# Side-chain changes in a minibinder against a PadR regulator

The starting design is a 67-residue minibinder with three helices. Its first two helices and the loop between them lie against a largely helical surface of the target, a bacterial protein containing a PadR transcription regulator N-terminal domain.

Target sequence: MTTVANATLGQFEQVVLTAILALGDGAYGVTIHAKVEELSRPRKVVLGAVYATLDRMEDKGLVTSWMTDPTPERGGRAKRCFRLEQSGELALRDAATTAKRICDAIEQQWGVGIWNDSAIA

Starting binder: SNSEEKAKLIKEFADYFTNVGYIFLSVKQLEKIVKAFEKPAKEGPGAEYAKKAVKRLKEIIEDRKAQ

A model of the two together, with the target as the first chain:
């Protein structure tokens, strides 16, 4: 049985997917951009980059979108909402697991230490 | 060489945590990562990368605590 390496998310894809997950039902372009900027502080994020990434991720099947009815709060314009597809959730879970494993590995390596002078010397 | 390999690893981990890894980690976990980088930040291979990572991660931690 052969194991094939899973496709990995790009760094910005991870941020955008995390934003959508955190927003839940409120995930549309403006709110996603605001959440991405919050997660990326102090870095600024161009709105167009968020939309380009959303479009690519929808083409890959990581997210899906739909239009809602206009509301007065948005000046009467429909909004394009997003949610994670199952593949997007799985890919994000793998990314989060990787971050935690790297964090744990850094703690373990400190004890035996790629940074530790006695392990190098 | 061993020094080049050590500097490369420090740079790779520093870049990872400051660009994407921090998103998935708690303040407590981020503080552990800062602690892990403080010794290499003082001197040795990759110290410049470790110094930048400590500064950036501390800014992120302070920003989260202010929320």
């Amino acid at each position: 049985m052969t194991t094939v390496a899973n496709a990995t998310l790009g760094q910005f894809e991870q941020v955008v997917l995390t934003a959508i997950l955190a927003l839940g039902d409120g995930a549309y372009g403006v709110t996603i951009h605001a959440k991405v900027e919050e997660l990326s502080r102090p870095r600024k994020v161009v709105l167009g980059a968020v939309y380009a990434t959303l479009d690519r991720m929808e083409d890959k099947g990581l997210v899906t979108s739909w239009m809602t009815d206009p509301t007065p709060e948005r000046g009467g314009r429909a909004k394009r909402c997003f949610r994670l597809e199952q593949s997007g959730e799985l890919a994000l879970r793998d990314a989060a697991t990787t971050a935690k494993r790297i964090c744990d590995a850094i703690e373990q390596q400190w004890g035996v230490g790629i940074w530790n002078d006695s392990a190098i010397a | 060489s061993n020094s080049e390999e050590k500097a490369k690893l420090i740079k790779e981990f520093a870049d990872y945590f400051t660009n994407v890894g921090y998103i998935f980690l708690s303040v407590k976990q981020l503080e552990k990562i800062v602690k892990a980088f403080e010794k290499p930040a003082k001197e040795g291979p990759g110290a410049e990368y470790a110094k930048k990572a400590v500064k950036r991660l501390k800014e992120i931690i302070e920003d989260r605590k202010a929320q």

Binder F13 and F17 rest on target I102 and I106, while binder F24 reaches from the loop toward target Q14, L92, A95, A96 and A99. Nothing here is measured; all structures and binding effects are computed predictions. Each step changes binder residues in the baseline, the best design so far.

## Step 1: F to I at position 13, Y to V at position 16

In helix 1, F13 touches target I102, I106 and W115, and Y16 meets target I102 and hydrogen-bonds to the A99 backbone. The calculation disfavors the pair. No reliable pose emerges; the smaller side chains probably cover less surface, and valine lacks tyrosine's hydroxyl.

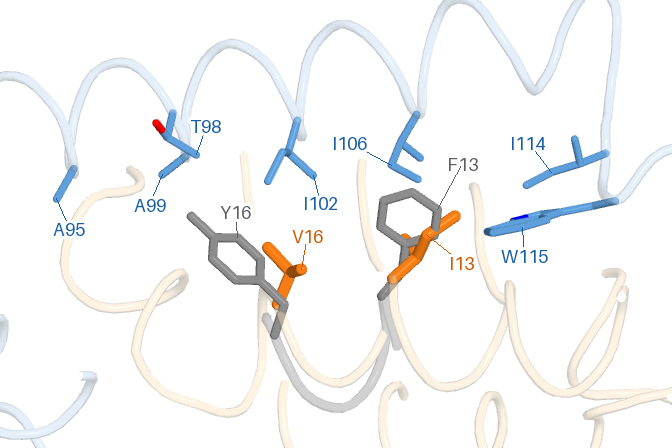
Positions 13 (F to I) and 16 (Y to V) on the earlier pose, old side chains gray, new ones orange, and target residues including A99 and I102 blue. Dashes in these pictures mark polar contacts in a single prediction; the discussion ignores those that don't recur across predictions.

## Step 2: N to E at position 2, Y to F at position 22, D to R at position 63

N2 grazes target I120, Y22 hydrogen-bonds to the target L39 backbone, and D63 forms a salt bridge with target R41. This set is disfavored. Its placement is uncertain, but a missing hydroxyl and repulsion between arginines are plausible costs.

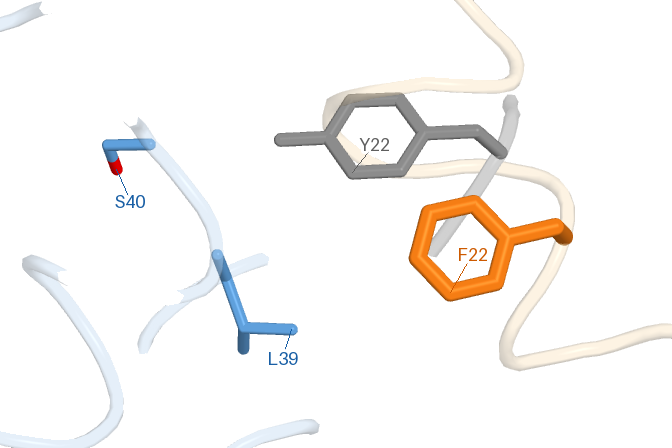
Y to F at position 22, beside target L39 and S40.

## Step 3: G to E at position 21, K to L at position 39

Loop residue G21 brushes target A99, and K39 in helix 2 leans on target W110. The changes are disfavored, leaving the starting design as the baseline. No dependable pose shows why, though the loop may need glycine's flexibility.

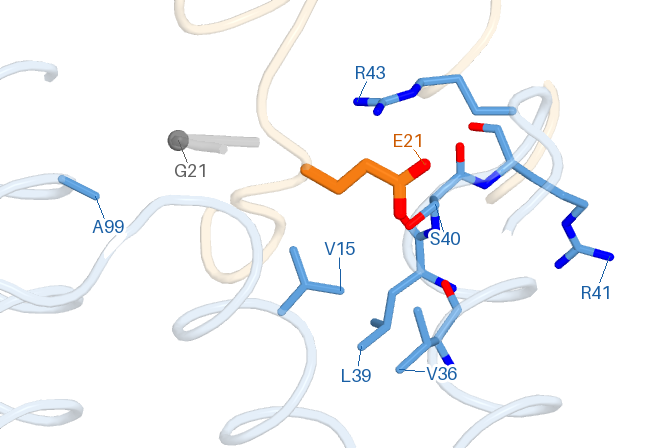
G to E at position 21 on the earlier pose, near target L39 and A99.

## Step 4: F to Y at position 13, I to L at position 33

F13 lies against target I102, I106 and W115, and I33 in helix 2 against target C103 and I106. The calculation strongly favors this pair, which becomes the baseline. Y13 keeps target I102 and I106, L33 keeps both partners, and binder positions 13 and 37 leave target W115. These contacts do not explain the gain, and neither change can be credited alone.

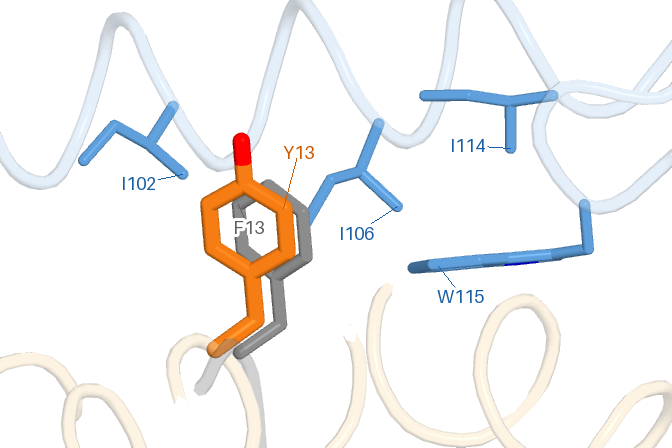
F to Y at position 13, with target I102, I106 and W115.

## Step 5: F to I at position 24, K to I at position 32, A to E at position 36

F24 occupies the target's alanine-rich patch, while K32 touches target E107 and A36 touches target W110. The variant is strongly disfavored and cannot be placed with confidence. Isoleucine may underfill the patch, and glutamate may sit poorly against tryptophan.

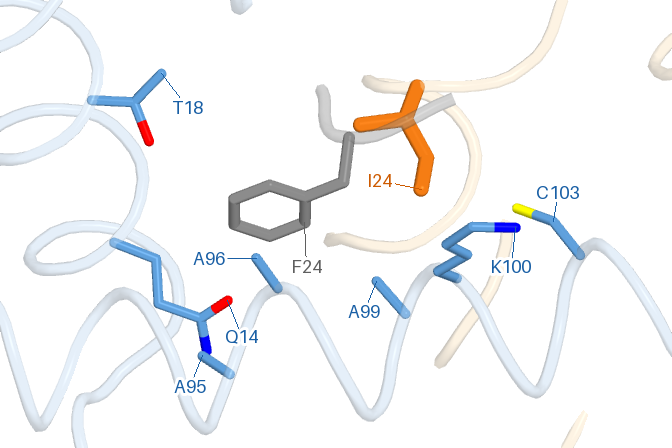
F to I at position 24, with target A95, A96 and A99.

## Step 6: L to Q at position 9, I to V at position 10, V to N at position 20

L9 has no steady partner in the baseline, I10 touches target W115, and V20 meets target Q11 and Q14. Strongly favored by the calculation, all three changes join the baseline.

Q9 grazes target Q109, V10 meets target W110, and N20 keeps target Q11 while hydrogen-bonding to Q14. The pose shifts, bringing binder Y16, L25 and Q29 onto target T98, W115 and I114, respectively, as binder K6 leaves W115. An amide plausibly suits the two glutamines better than valine, but the repacking may matter as much.

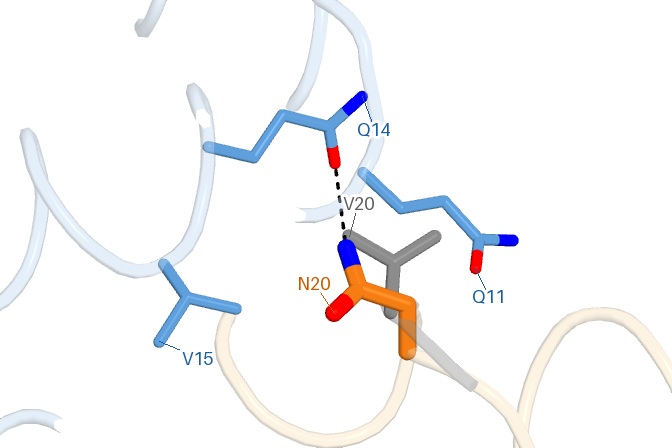
V to N at position 20, with target Q11, Q14 and V15.

## Step 7: F to V at position 17, N to V at position 20, A to V at position 36

F17 covers target I102, C103 and I106, N20 bonds to target Q14, and A36 touches target V112. The calculation strongly disfavors the three valines. In a shifted pose, V36 reaches target I106, E107 and W110, but V17 only skims I106 and V20 loses the hydrogen bond. Those losses likely outweigh the added packing.

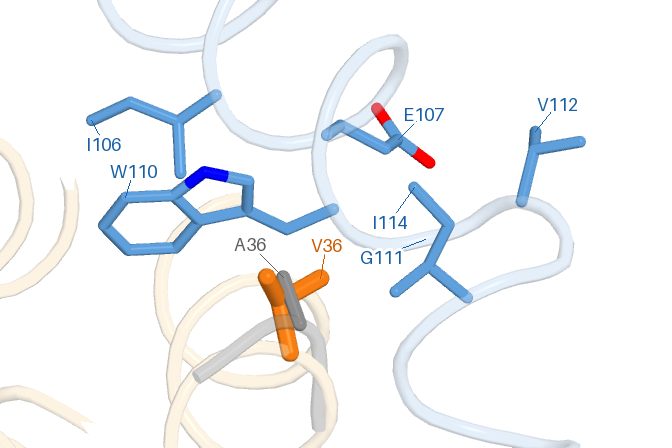
A to V at position 36, with target I106, E107 and W110.

## Step 8: Y to L at position 13, N to V at position 20, L to I at position 33

Y13 contacts target I102, I106 and W110, N20 bonds to target Q14, and L33 touches target I114. This combination is strongly disfavored. No trustworthy pose results; losing both a ring and an amide may be responsible.

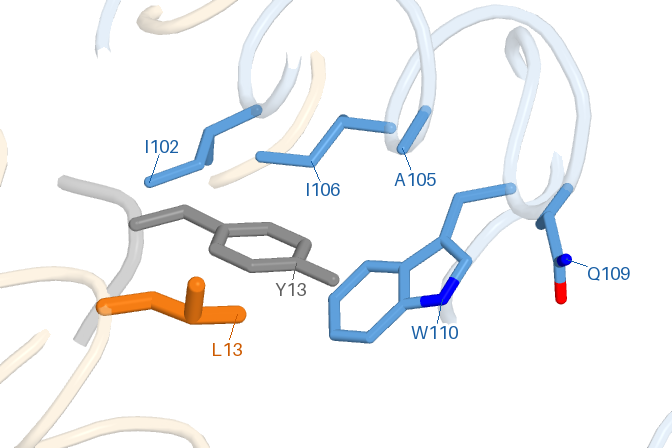
Y to L at position 13, with target I102, I106 and W110.

## Step 9: V to W at position 10, Q to L at position 29

V10 sits against target W110, and Q29 against target I114. The calculation strongly disfavors the changes and gives no clear placement. Tryptophan may be too bulky for valine's space.

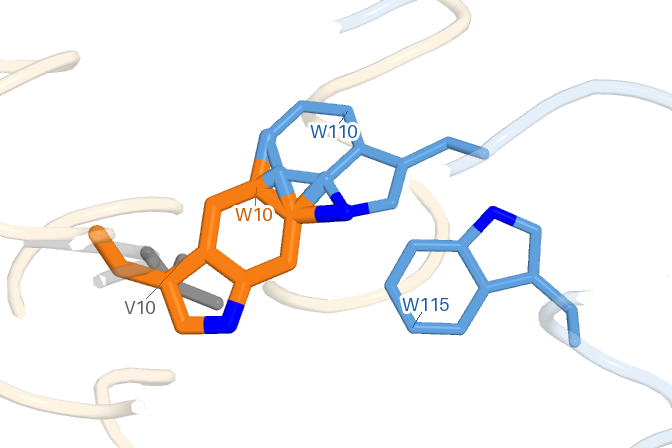
V to W at position 10, with target W110 and W115.

## Step 10: N to V at position 19, K to R at position 35, F to Q at position 37

The N19 backbone hydrogen-bonds to target R43, K35 grazes target V112, and F37 rests on target W110. The set is strongly disfavored. The binder adopts a different pose, with Q37 hydrogen-bonding to target R101 and no steady partners for V19 or R35. Removing a ring from beside W110 may undermine the earlier arrangement.

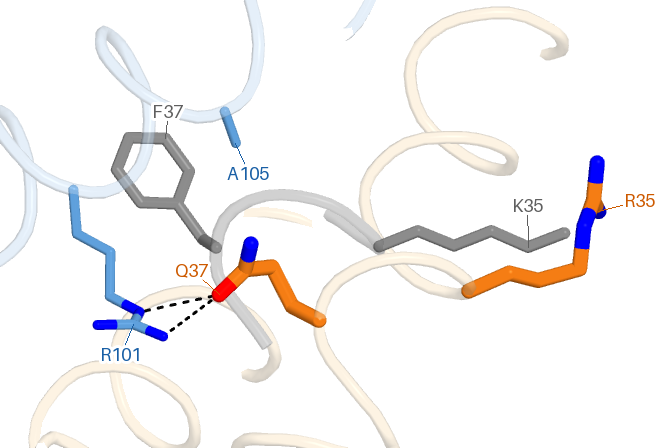
F to Q at position 37 and K to R at position 35, with the old binder overlaid on the new pose near target R101 and A105.

## Step 11: V to W at position 10, K to F at position 35

V10 contacts target W110, while K35 hardly reaches target V112. The calculation strongly disfavors the added aromatics. W10 meets target I106 and F35 meets target I114, but binder Q29 and K32 lose I114, and binder L25 loses target W115. The large rings seem to displace existing packing.

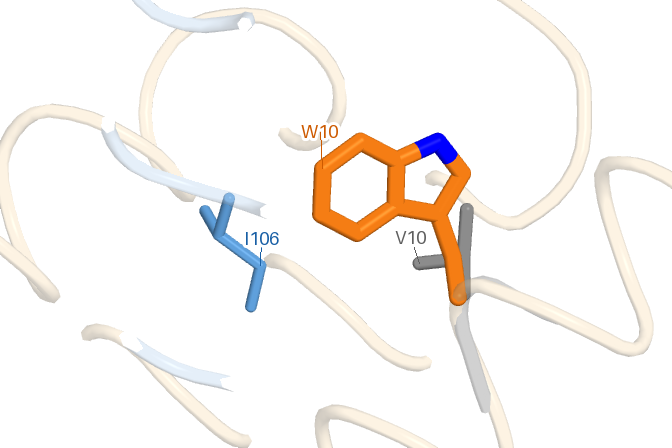
V to W at position 10 near target I106, with the old binder overlaid on the new pose.

## Step 12: F to L at position 24, L to E at position 33

F24 covers the target's alanine-rich patch, and L33 lies on target I114. The pair is strongly disfavored, with no reliable pose. Leucine may not replace the flat ring, and a charge beside isoleucine is probably costly.

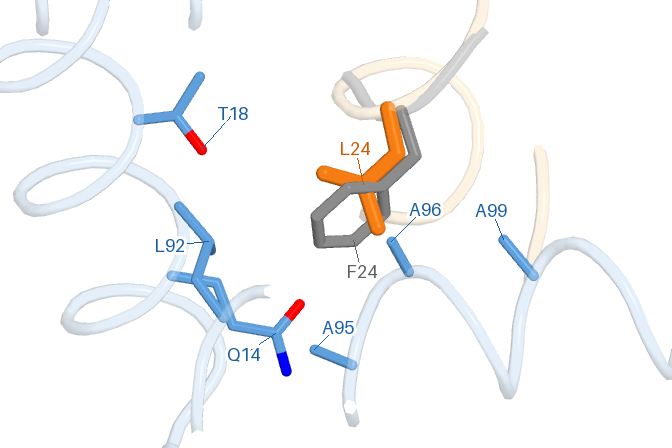
F to L at position 24 on the earlier pose, with target L92, A95 and A99.

## Step 13: Y to R at position 13, L to I at position 33, K to E at position 51

Y13 spans target I102, I106 and W110, L33 meets target I114, and K51 in helix 3 has no lasting target contact. The calculation strongly disfavors this variant. Its contacts are unresolved, but arginine likely suits tyrosine's nonpolar surroundings poorly.

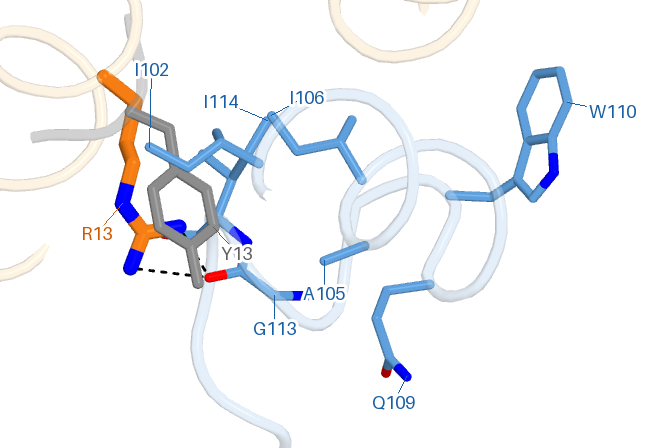
Y to R at position 13, with target I102, I106 and W110.

## Step 14: I to L at position 23, L to Y at position 25

In the loop, I23 touches target Q14 and V15, and L25 touches target C103 and W115. These changes are strongly disfavored. No convincing pose appears, perhaps because the loop's fit depends on side-chain shape and size.

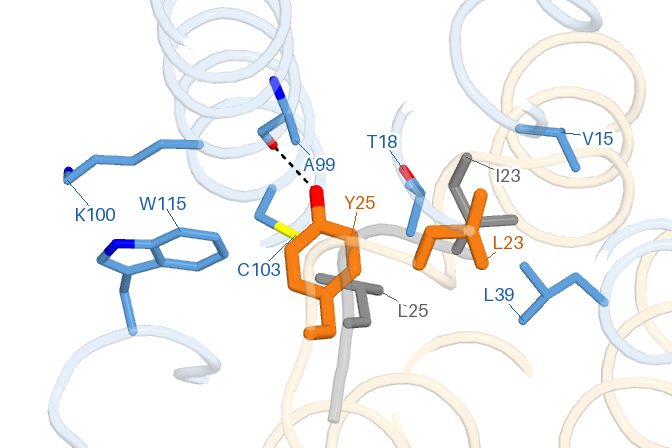
I to L at position 23 and L to Y at position 25, with target V15, C103 and W115.

## Step 15: K to Y at position 32, F to W at position 37, P to E at position 40

K32 lies along target I114, while F37 and P40 both contact target W110. The calculation strongly disfavors the trio. Y32 touches target G113 and I114, W37 moves to target I106, and E40 only brushes W110. Thinner packing around W110 may be the cost, along with binder L25 leaving target W115.

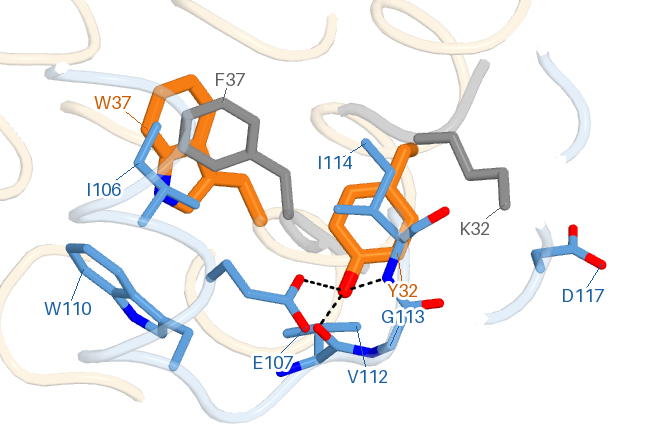
K to Y at position 32 and F to W at position 37, with target I106, W110 and I114.

## Step 16: Y to K at position 13, K to H at position 32, A to D at position 36

Y13 rests on target I102, I106 and W110, K32 on target I114, and A36 on target V112. The result is strongly disfavored and its pose uncertain. Placing charges at two nonpolar contacts probably carries a penalty for shedding water.

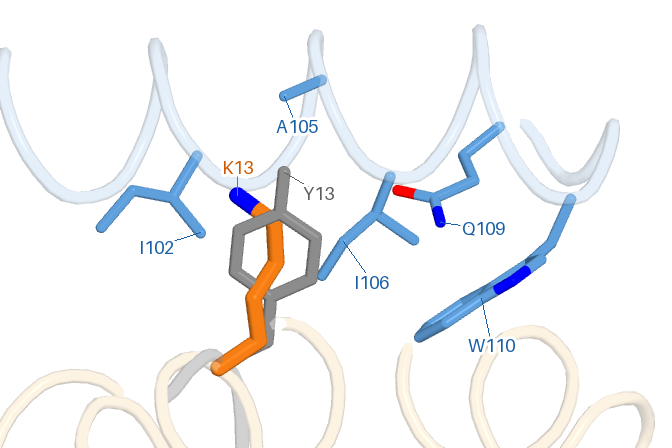
Y to K at position 13 on the earlier pose, with target I102, I106 and W110.

## Step 17: I to V at position 23, L to F at position 25, K to R at position 28

I23 meets target Q14 and V15, L25 meets target C103 and W115, and K28 has no steady partner. The calculation disfavors the changes, so the baseline stands. V23 touches target V15 and L39, F25 adds target I114, and R28 forms a salt bridge with target D117. However, binder Y16 and N20 lose their hydrogen bonds to target A99 and Q14, which may outweigh these additions.

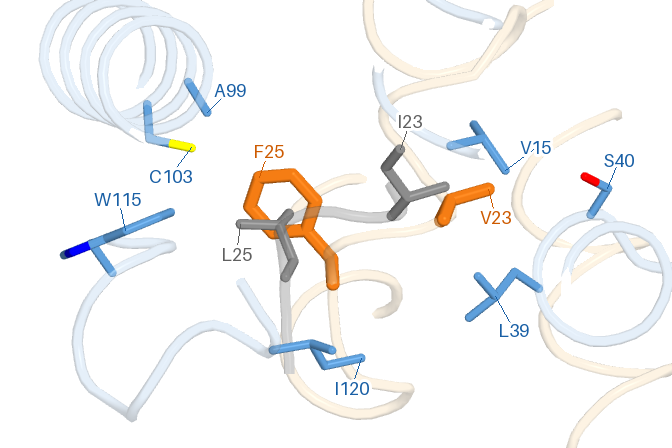
I to V at position 23 and L to F at position 25, with target V15, L39, C103 and W115.

## The final design and what the target wants

The best design comes from step 6 and is strongly favored over the start, with a confidently predicted interface. It carries Y13 and L33 from step 4, plus Q9, V10 and N20.

Final binder: SNSEEKAKQVKEYADYFTNNGYIFLSVKQLEKLVKAFEKPAKEGPGAEYAKKAVKRLKEIIEDRKAQ

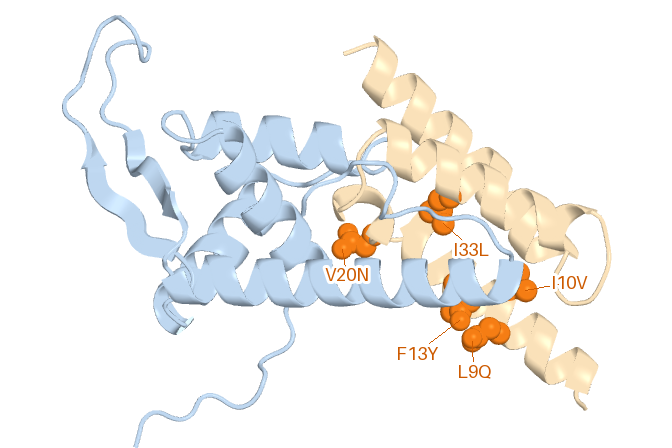
The final complex, with the target pale blue, the binder pale orange and side chains that differ from the start as orange spheres.

Because every step combines changes, preferences at single positions are inferences. The predictions favor aromatic rings at binder positions 13, 16 and 17 along the target helix from T98 to W110, and phenylalanine at position 24 on the alanine-rich patch. They favor binder V10, F37 and P40 around target W110, aliphatic I23 and L25 in the binder loop, and nonpolar binder L33 and A36 against target I114 and V112.

At the polar edge, the favored design pairs binder N20 with target Q14, binder Y22 with the target L39 backbone, and binder D63 with target R41. The predictions argue against shrinking the central rings, putting charges at binder positions 13, 33 or 36, placing tryptophan at position 10, or gaining new contacts at the expense of established packing and hydrogen bonds.